Reading the interface of a minibinder against a thioredoxin-like domain

The target is a thioredoxin-like fold domain-containing protein from Lentisphaera, or possibly one domain of it.

Target sequence: MFPDGVTYADGDEVDLRVLQDKTLALYFTSSNNPQSPEFESLLRDMAIKYDYRLSVVVVNSGPDYEEFAEYMDKYGSDFFIVSDKRSKTLTSKYKIVKTPTLIIYGMNGELIEEDGVESLVNNYPRIVPDWE

Starting design: MDFEDLAREFLELAREFEEALREVEESGDEEEAKRLRRLIKRVRKVRRRLREEYYDYTDEEKEKYAEVLERFKRSVDVDYEEQLEVIDALVD

Structure prediction before any mutation:
Amino acid sequence: MFPDGVTYADGDEVDLRVLQDKTLALYFTSSNNPQSPEFESLLRDMAIKYDYRLSVVVVNSGPDYEEFAEYMDKYGSDFFIVSDKRSKTLTSKYKIVKTPTLIIYGMNGELIEEDGVESLVNNYPRIVPDWE
Amino acid sequence: MDFEDLAREFLELAREFEEALREVEESGDEEEAKRLRRLIKRVRKVRRRLREEYYDYTDEEKEKYAEVLERFKRSVDVDYEEQLEVIDALVD
């Protein structure tokens, strides 16, 4: 999924072990869309509390990667990000038509959840064990 | 630095952050706002080290790490990332 790896939100390189054997929460977002404070708060809480078993990787699906990167540098310290080139590839591959979109992969790479935003808002934290 | 030292530093920084946040909210003290910004950077750095070294920890340390994360979130009840806008406004 990430042939060139991921980075921390500030652009620093990631030790790839940080991603191994963990649930992957793939979060598509855009700097052009206001994000729900409730959703982001729950997502950040999850990213902190469960960082030993779950990783949140954020993908820019909007037109302005530089705006996205500046936002993530300031507010995205609990998340990982991908390059502009990888963001465009993933956005196209998953046919993302609205943001936020949250997709959950299990630690073995199987797709678990396609409606992660709704599941998170309605069922967090009880949903997290189901995303194994 | 070993797990016990990093975990202790992480939780101590969380407590210092909460104390500084109360001072900023009560008085708007510019020096405490600058301290908050430094604390956030330090928290990020220590957490990053814990995350990268996690796989090298013993099973007992890994179990404790999960508890440390829970204690951190209980200690920092507010979303500290959202406090950056408040801090930036005070430091201007």
């Amino acid at each position: 999924m990430f042939p060139d790896g991921v980075t921390y939100a500030d652009g620093d390189e990631v030790d790839l072990r940080v991603l191994q054997d963990k649930t992957l929460a793939l979060y598509f977002t855009s700097s052009n869309n206001p994000q729900s404070p409730e959703f982001e708060s729950l997502l950040r809480d999850m990213a902190i509390k469960y960082d030993y078993r779950l990783s949140v990787v954020v993908v820019n699906s909007g037109p302005d990667y530089e705006e996205f990167a500046e936002y993530m540098d300031k507010y995205g310290s609990d998340f990982f990000i991908v390059s502009d080139k990888r963001s465009k590839t993933l956005t196209s591959k998953y046919k993302i038509v609205k943001t936020p979109t949250l997709i959950i992969y299990g630690m073995n790479g199987e797709l678990i959840e396609e409606d992660g935003v709704e599941s998170l808002v309605n069922n967090y934290p009880r949903i997290v064990p189901d995303w194994e | 630095m070993d797990f016990e030292d990093l975990a202790r530093e992480f939780l101590e920084l969380a407590r210092e952050f909460e104390e500084a946040l109360r001072e900023v909210e009560e008085s708007g003290d510019e020096e405490e706002a600058k301290r908050l910004r430094r604390l956030i950077k330090r928290v990020r750095k220590v957490r990053r080290r814990l995350r990268e070294e996690y796989y090298d920890y013993t099973d007992e340390e890994k179990e404790k790490y999960a508890e440390v994360l829970e204690r951190f979130k209980r200690s920092v009840d507010v979303d500290y990332e959202e406090q950056l806008e408040v801090i930036d406004a005070l430091v201007d």

All the structures and binding effects here are computed by a prediction model, and none is measured.

The 92-residue binder sits on the target through three helices. Helix 2 sets R47, R48 and R51 against the target's acidic D10, D12, D51 and D78. Helix 3 lies over the target's I48, K49 and Y52, while helix 4 meets the target stretch from K74 to D78. Each mutant is made from the working design, the best so far, and compared with it.

1. If we introduce R47→N, we see much looser predicted binding. The arginine forms salt bridges with target D51 and D78, packs against target I48 and hydrogen bonds to the backbone of target A47. Asparagine keeps no steady contact, probably because it is too short and has no charge.

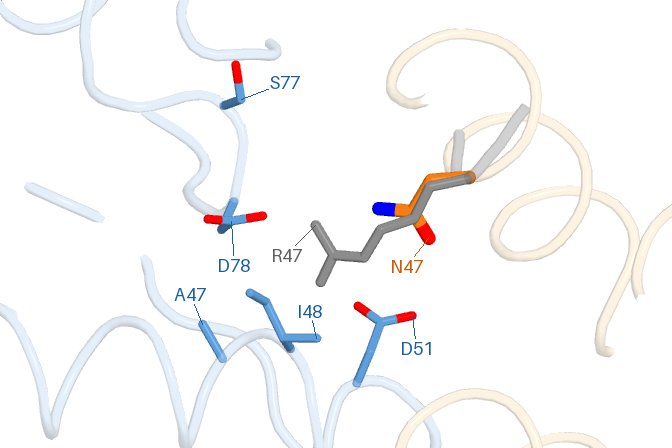
R47→N beside target A47, I48, D51 and D78, with the old side chain gray, the new one orange and target residues blue. In every panel, a dashed line is a polar contact in that particular model; the text follows the consensus of the predictions, so the two can differ.

2. For R44→M with D79→L, the model expects binding to fall sharply. Binder R44 hydrogen bonds to target S77 and the K74 backbone, and loop residue D79 pairs with the target's own R44. Neither greasy replacement can make such bonds, but the model cannot place this mutant reliably, so the cause is uncertain.

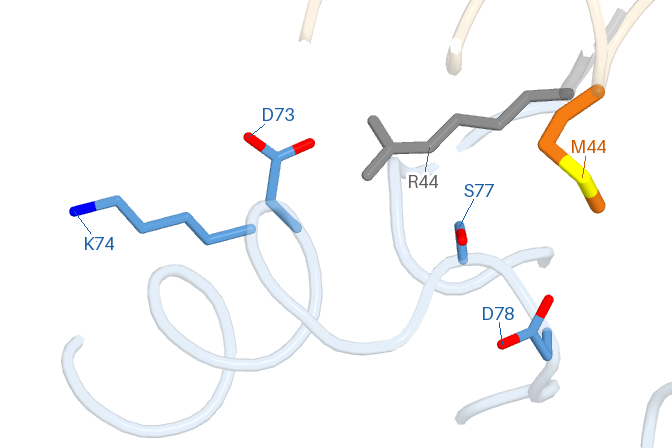
R44→M near target K74, S77 and D78.

3. So, L84→Q versus the working design: the mutant is predicted to bind much tighter. Leucine on helix 4 only rests against target K74 and Y75. Glutamine still leans on K74 and adds a hydrogen bond to its backbone, which plausibly explains the gain. Binder R51 also picks up a bond to the target S77 backbone. This becomes the working design.

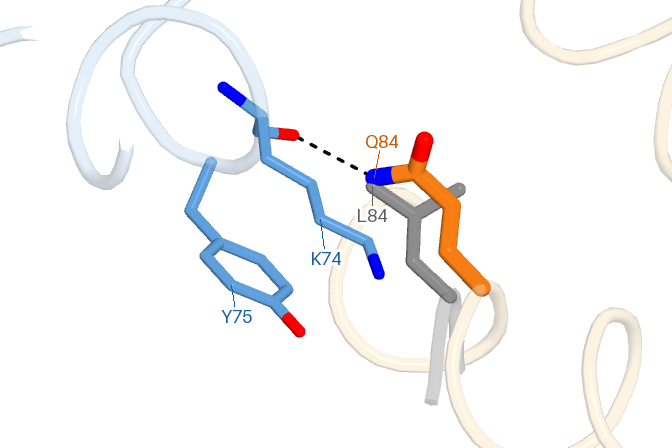
L84→Q beside target K74 and Y75.

4. Introducing L69→K and F72→W gives much looser predicted binding. On helix 3, lysine trades leucine's packing for backbone hydrogen bonds to target I48 and K49 and a salt bridge with target D51. Tryptophan loses phenylalanine's faint touch on I48. Binder R51 loses its own bridge to D51, so the lysine may simply be competing for that partner.

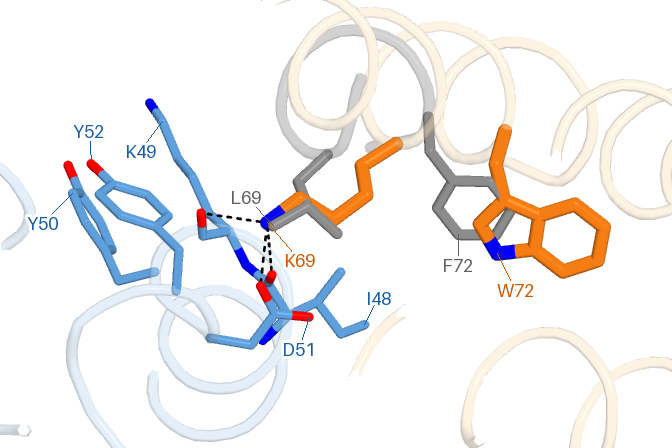
L69→K and F72→W near target I48, K49 and D51.

5. For Y55→P with E81→V, binding is expected to fall. The tyrosine covers target R17, V18, Q20 and K22, whereas proline just grazes R17 and may strain helix 2. Valine keeps the glutamate's contact with target Y75 but cannot hydrogen bond to target S77. Either change could be responsible.

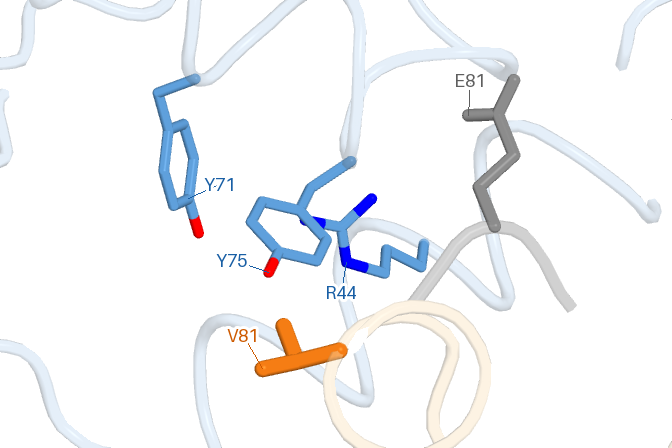
E81→V near target R44, Y71 and Y75, with the old binder laid onto the new pose.

6. Next, E81→R versus the working design: the mutant is predicted to bind far more weakly. The glutamate sits close to target D78, so reversing its charge looks attractive, and arginine does find target E40. But the bond to target S77 goes, as do those from binder D79 to target S41 and binder Y80 to target D78. The new bridge apparently cannot make up for them.

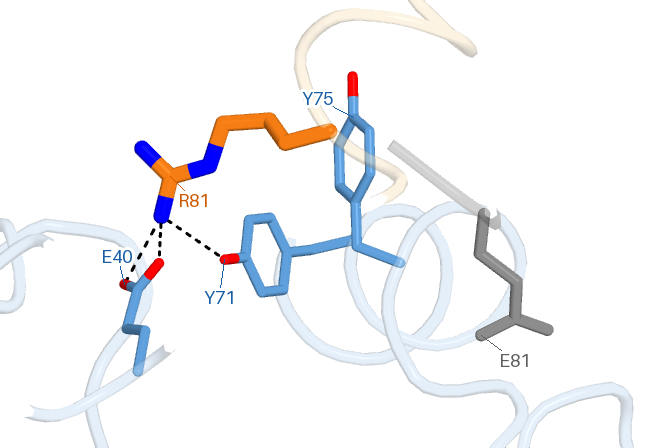
E81→R near target E40, Y71 and Y75, with the old binder laid onto the new pose.

7. With K73→F, predicted binding becomes much looser. The ring keeps lysine's packing on target I48 and K49 but gives up the salt bridge to target D45. Binder R44 and R51 also lose bonds, suggesting that the bulky ring disturbs the wider fit.

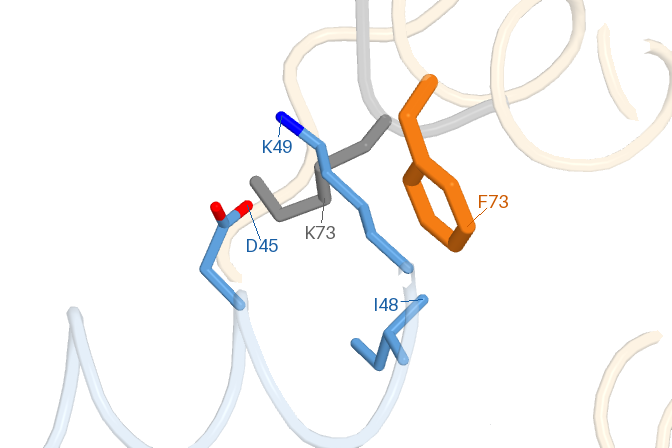
K73→F beside target D45, I48 and K49.

8. For Q84→E, the model expects a steep fall in binding. Glutamate has nearly the same shape, yet hardly reaches target K74, despite the opposite charge. It lacks glutamine's side-chain NH2, so the likely requirement here is a hydrogen bond donor for the K74 backbone carbonyl.

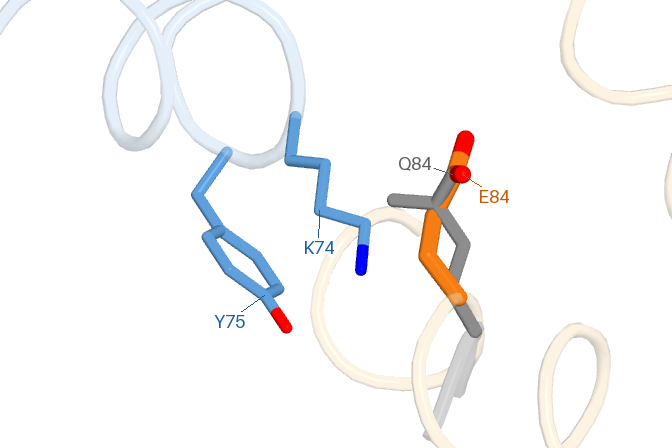
Q84→E beside target K74 and Y75.

9. Now E70→K with E85→K versus the working design: predicted binding is far weaker. Position 70 loses a marginal contact with target K49. At 85, lysine rests on target Y75 without glutamate's hydrogen bond, and neighbouring Q84 lets go of target K74. Both mutations put positive charge near target lysines, which may be the trouble.

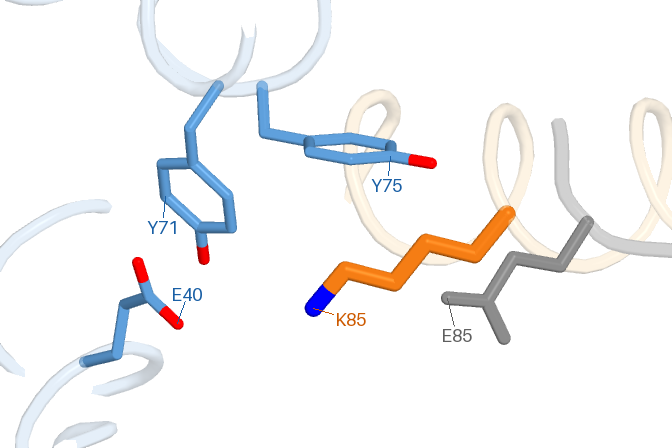
E85→K near target E40, Y71 and Y75.

10. If we introduce R47→Y and Y65→I, predicted binding loosens greatly. The new tyrosine hydrogen bonds to target D51 but cannot replace arginine's salt bridges. Isoleucine on helix 3 loses the old tyrosine's hold on target D51 and Y52. The binder also changes pose, so blame is hard to assign.

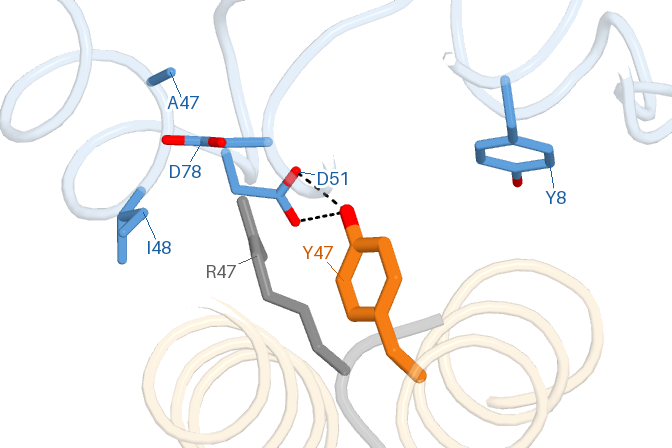
R47→Y near target A47, I48, D51 and D78.

11. For Y80→F, binding is expected to drop. Only a hydroxyl is removed, but with it go helix 4 hydrogen bonds to target S77 and D78, and the ring no longer stays on target I48. Binder R44 and R51 lose backbone bonds too, so the hydroxyl seems to steady this area.

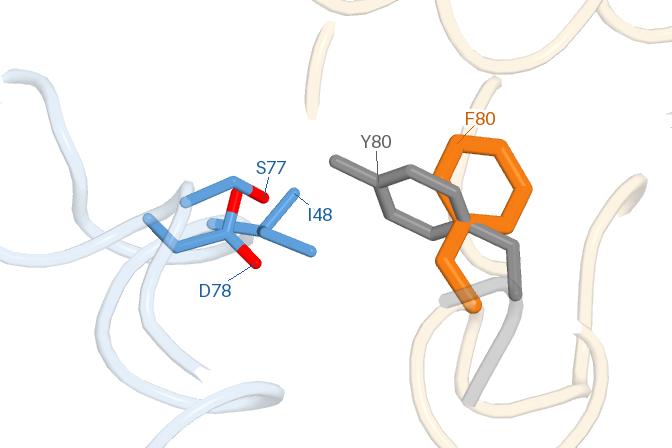
Y80→F near target I48, S77 and D78.

12. So, Y55→E with D79→E versus the working design: the model has the mutant binding far more weakly. Glutamate at 55 only brushes target K22, giving up the ring's broad coverage. The longer acid at 79 leaves target S41 and R44 and lands near target D78, where repulsion is likely.

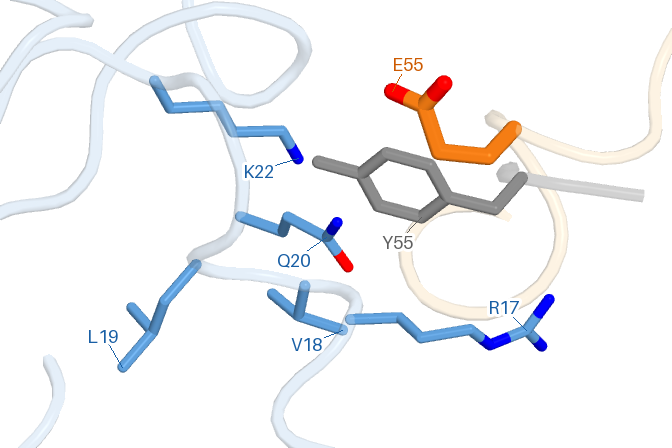
Y55→E near target R17, V18, Q20 and K22.

13. Introducing R44→E brings much looser predicted binding. Glutamate still touches target S77 but cannot donate arginine's hydrogen bond to the target K74 backbone, and binder R51 loses contacts as well. A negative charge probably suits this already acidic neighbourhood poorly.

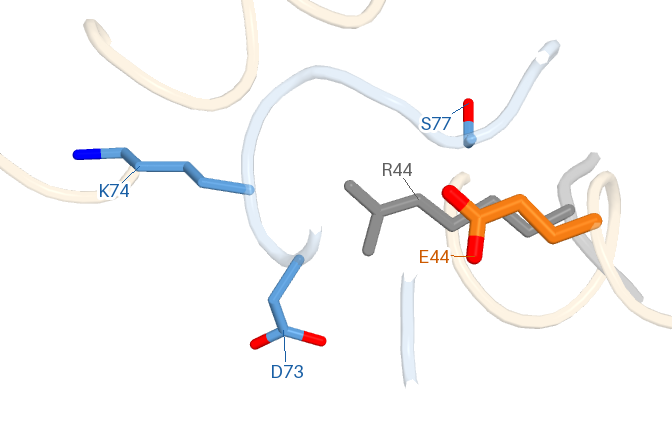
R44→E near target D73, K74 and S77.

14. For L69→A with E81→D, the model expects a large fall in binding. Alanine gives up leucine's packing on target K49 and D51. Aspartate keeps the bond to target S77 and even adds a bridge to target R44, but binder Q84 loses its bond to target K74. The lost packing may outweigh the additions, though neither mutation is tested alone.

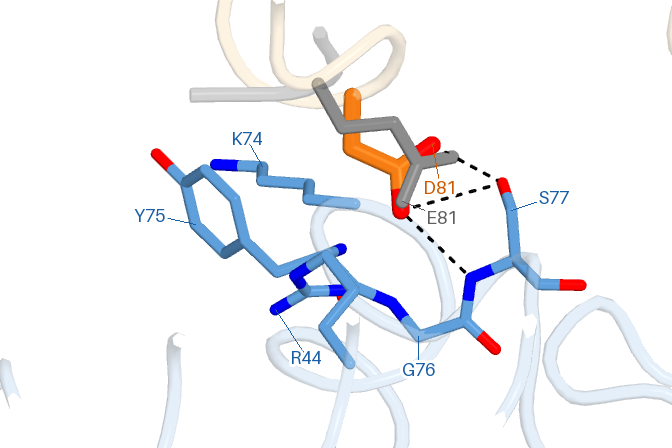
E81→D near target R44, Y75 and S77.

15. Then E52→Q with Y80→Q versus the working design: the mutant is predicted to bind far more weakly. On helix 2, position 52 leaves target Y8, losing a hydrogen bond, and touches target D15 instead. Glutamine at 80 moves to target R44, abandoning I48, S77 and D78. Being polar is apparently not enough to preserve these bonds.

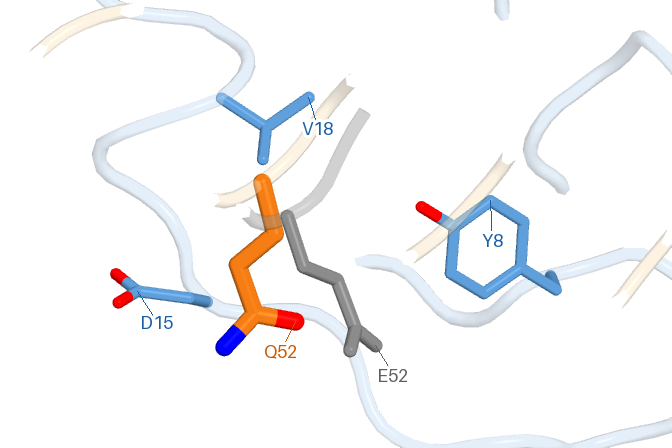
E52→Q near target Y8, D15 and V18.

16. If we introduce K73→L and E85→D, we see tighter predicted binding. Leucine keeps the packing on target I48 and K49 without the bridge to target D45. Aspartate keeps the bond to target Y75 and adds a bridge to target K74. Binder L69 and V78 also gain packing. Phenylalanine lost the same D45 bridge, so leucine may fit more comfortably, or aspartate may supply the gain. Both mutations join the working design.

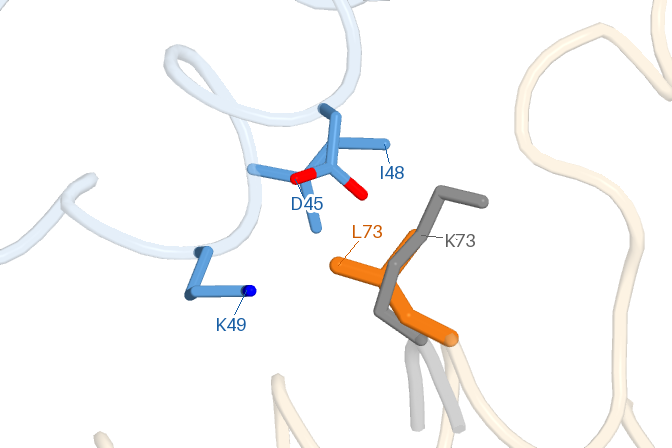
K73→L beside target D45, I48 and K49.

17. For Y55→L, the model expects binding to fall sharply. The tyrosine now packs on target R17 and V18 and hydrogen bonds to their backbone and to target K22. Leucine has neither the ring nor the hydroxyl, a plausible cause, although the mutant's pose is too uncertain to show what it touches.

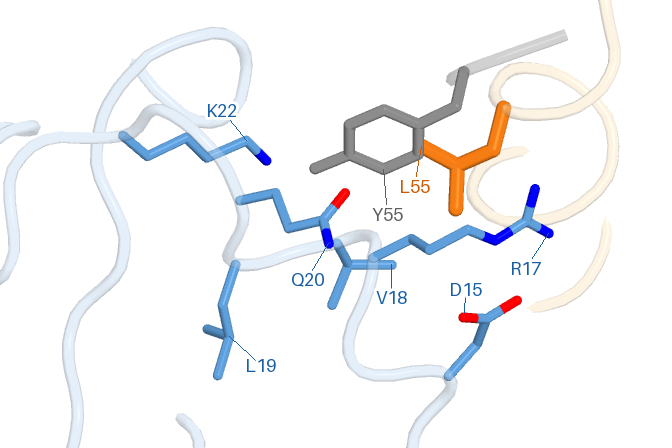
Y55→L near target R17, V18 and K22.

The best design is mutant 16, which carries K73→L, L84→Q and E85→D. It is predicted to bind much more tightly than the start, with a confidently modelled interface.

Final design: MDFEDLAREFLELAREFEEALREVEESGDEEEAKRLRRLIKRVRKVRRRLREEYYDYTDEEKEKYAEVLERFLRSVDVDYEEQQDVIDALVD

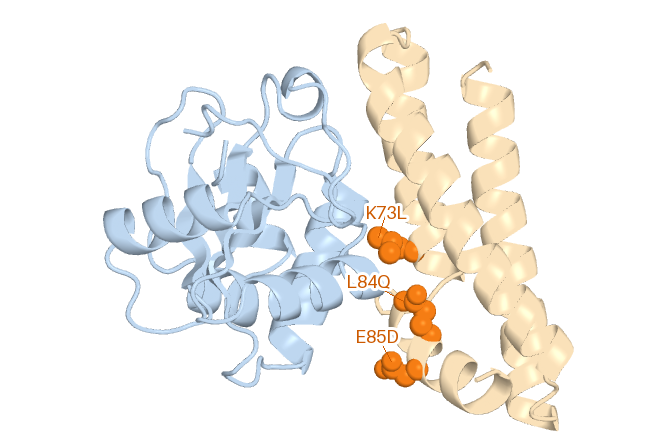
The final complex, with the target pale blue, the binder pale orange and side chains that differ from the start as orange spheres.

So what does this target want? On binder helix 2, the predictions favor arginine at 47 for target D51 and D78, arginine at 44 for the target K74 backbone, and tyrosine at 55 for the patch around target R17. Binder R48 and R51 also bridge to target acids, though neither is mutated here.

On helix 3, the favored design packs leucines 69 and 73 against target I48. On helix 4, it uses glutamine at 84 as a neutral donor to the target K74 backbone, and acids at 81 and 85 for target S77, Y75 and K74. The evidence for 69, 85 and leucine at 73 comes only from paired mutations. Tyrosine is preferred to phenylalanine at 80, although it has no steady contact in the final complex.

The predictions argue against reversing the charge at binder positions 44 or 81, putting phenylalanine at 73 or glutamate at 84, and replacing R47 or Y55. They also discourage chasing a new salt bridge at the cost of the hydrogen bonds and packing already in place.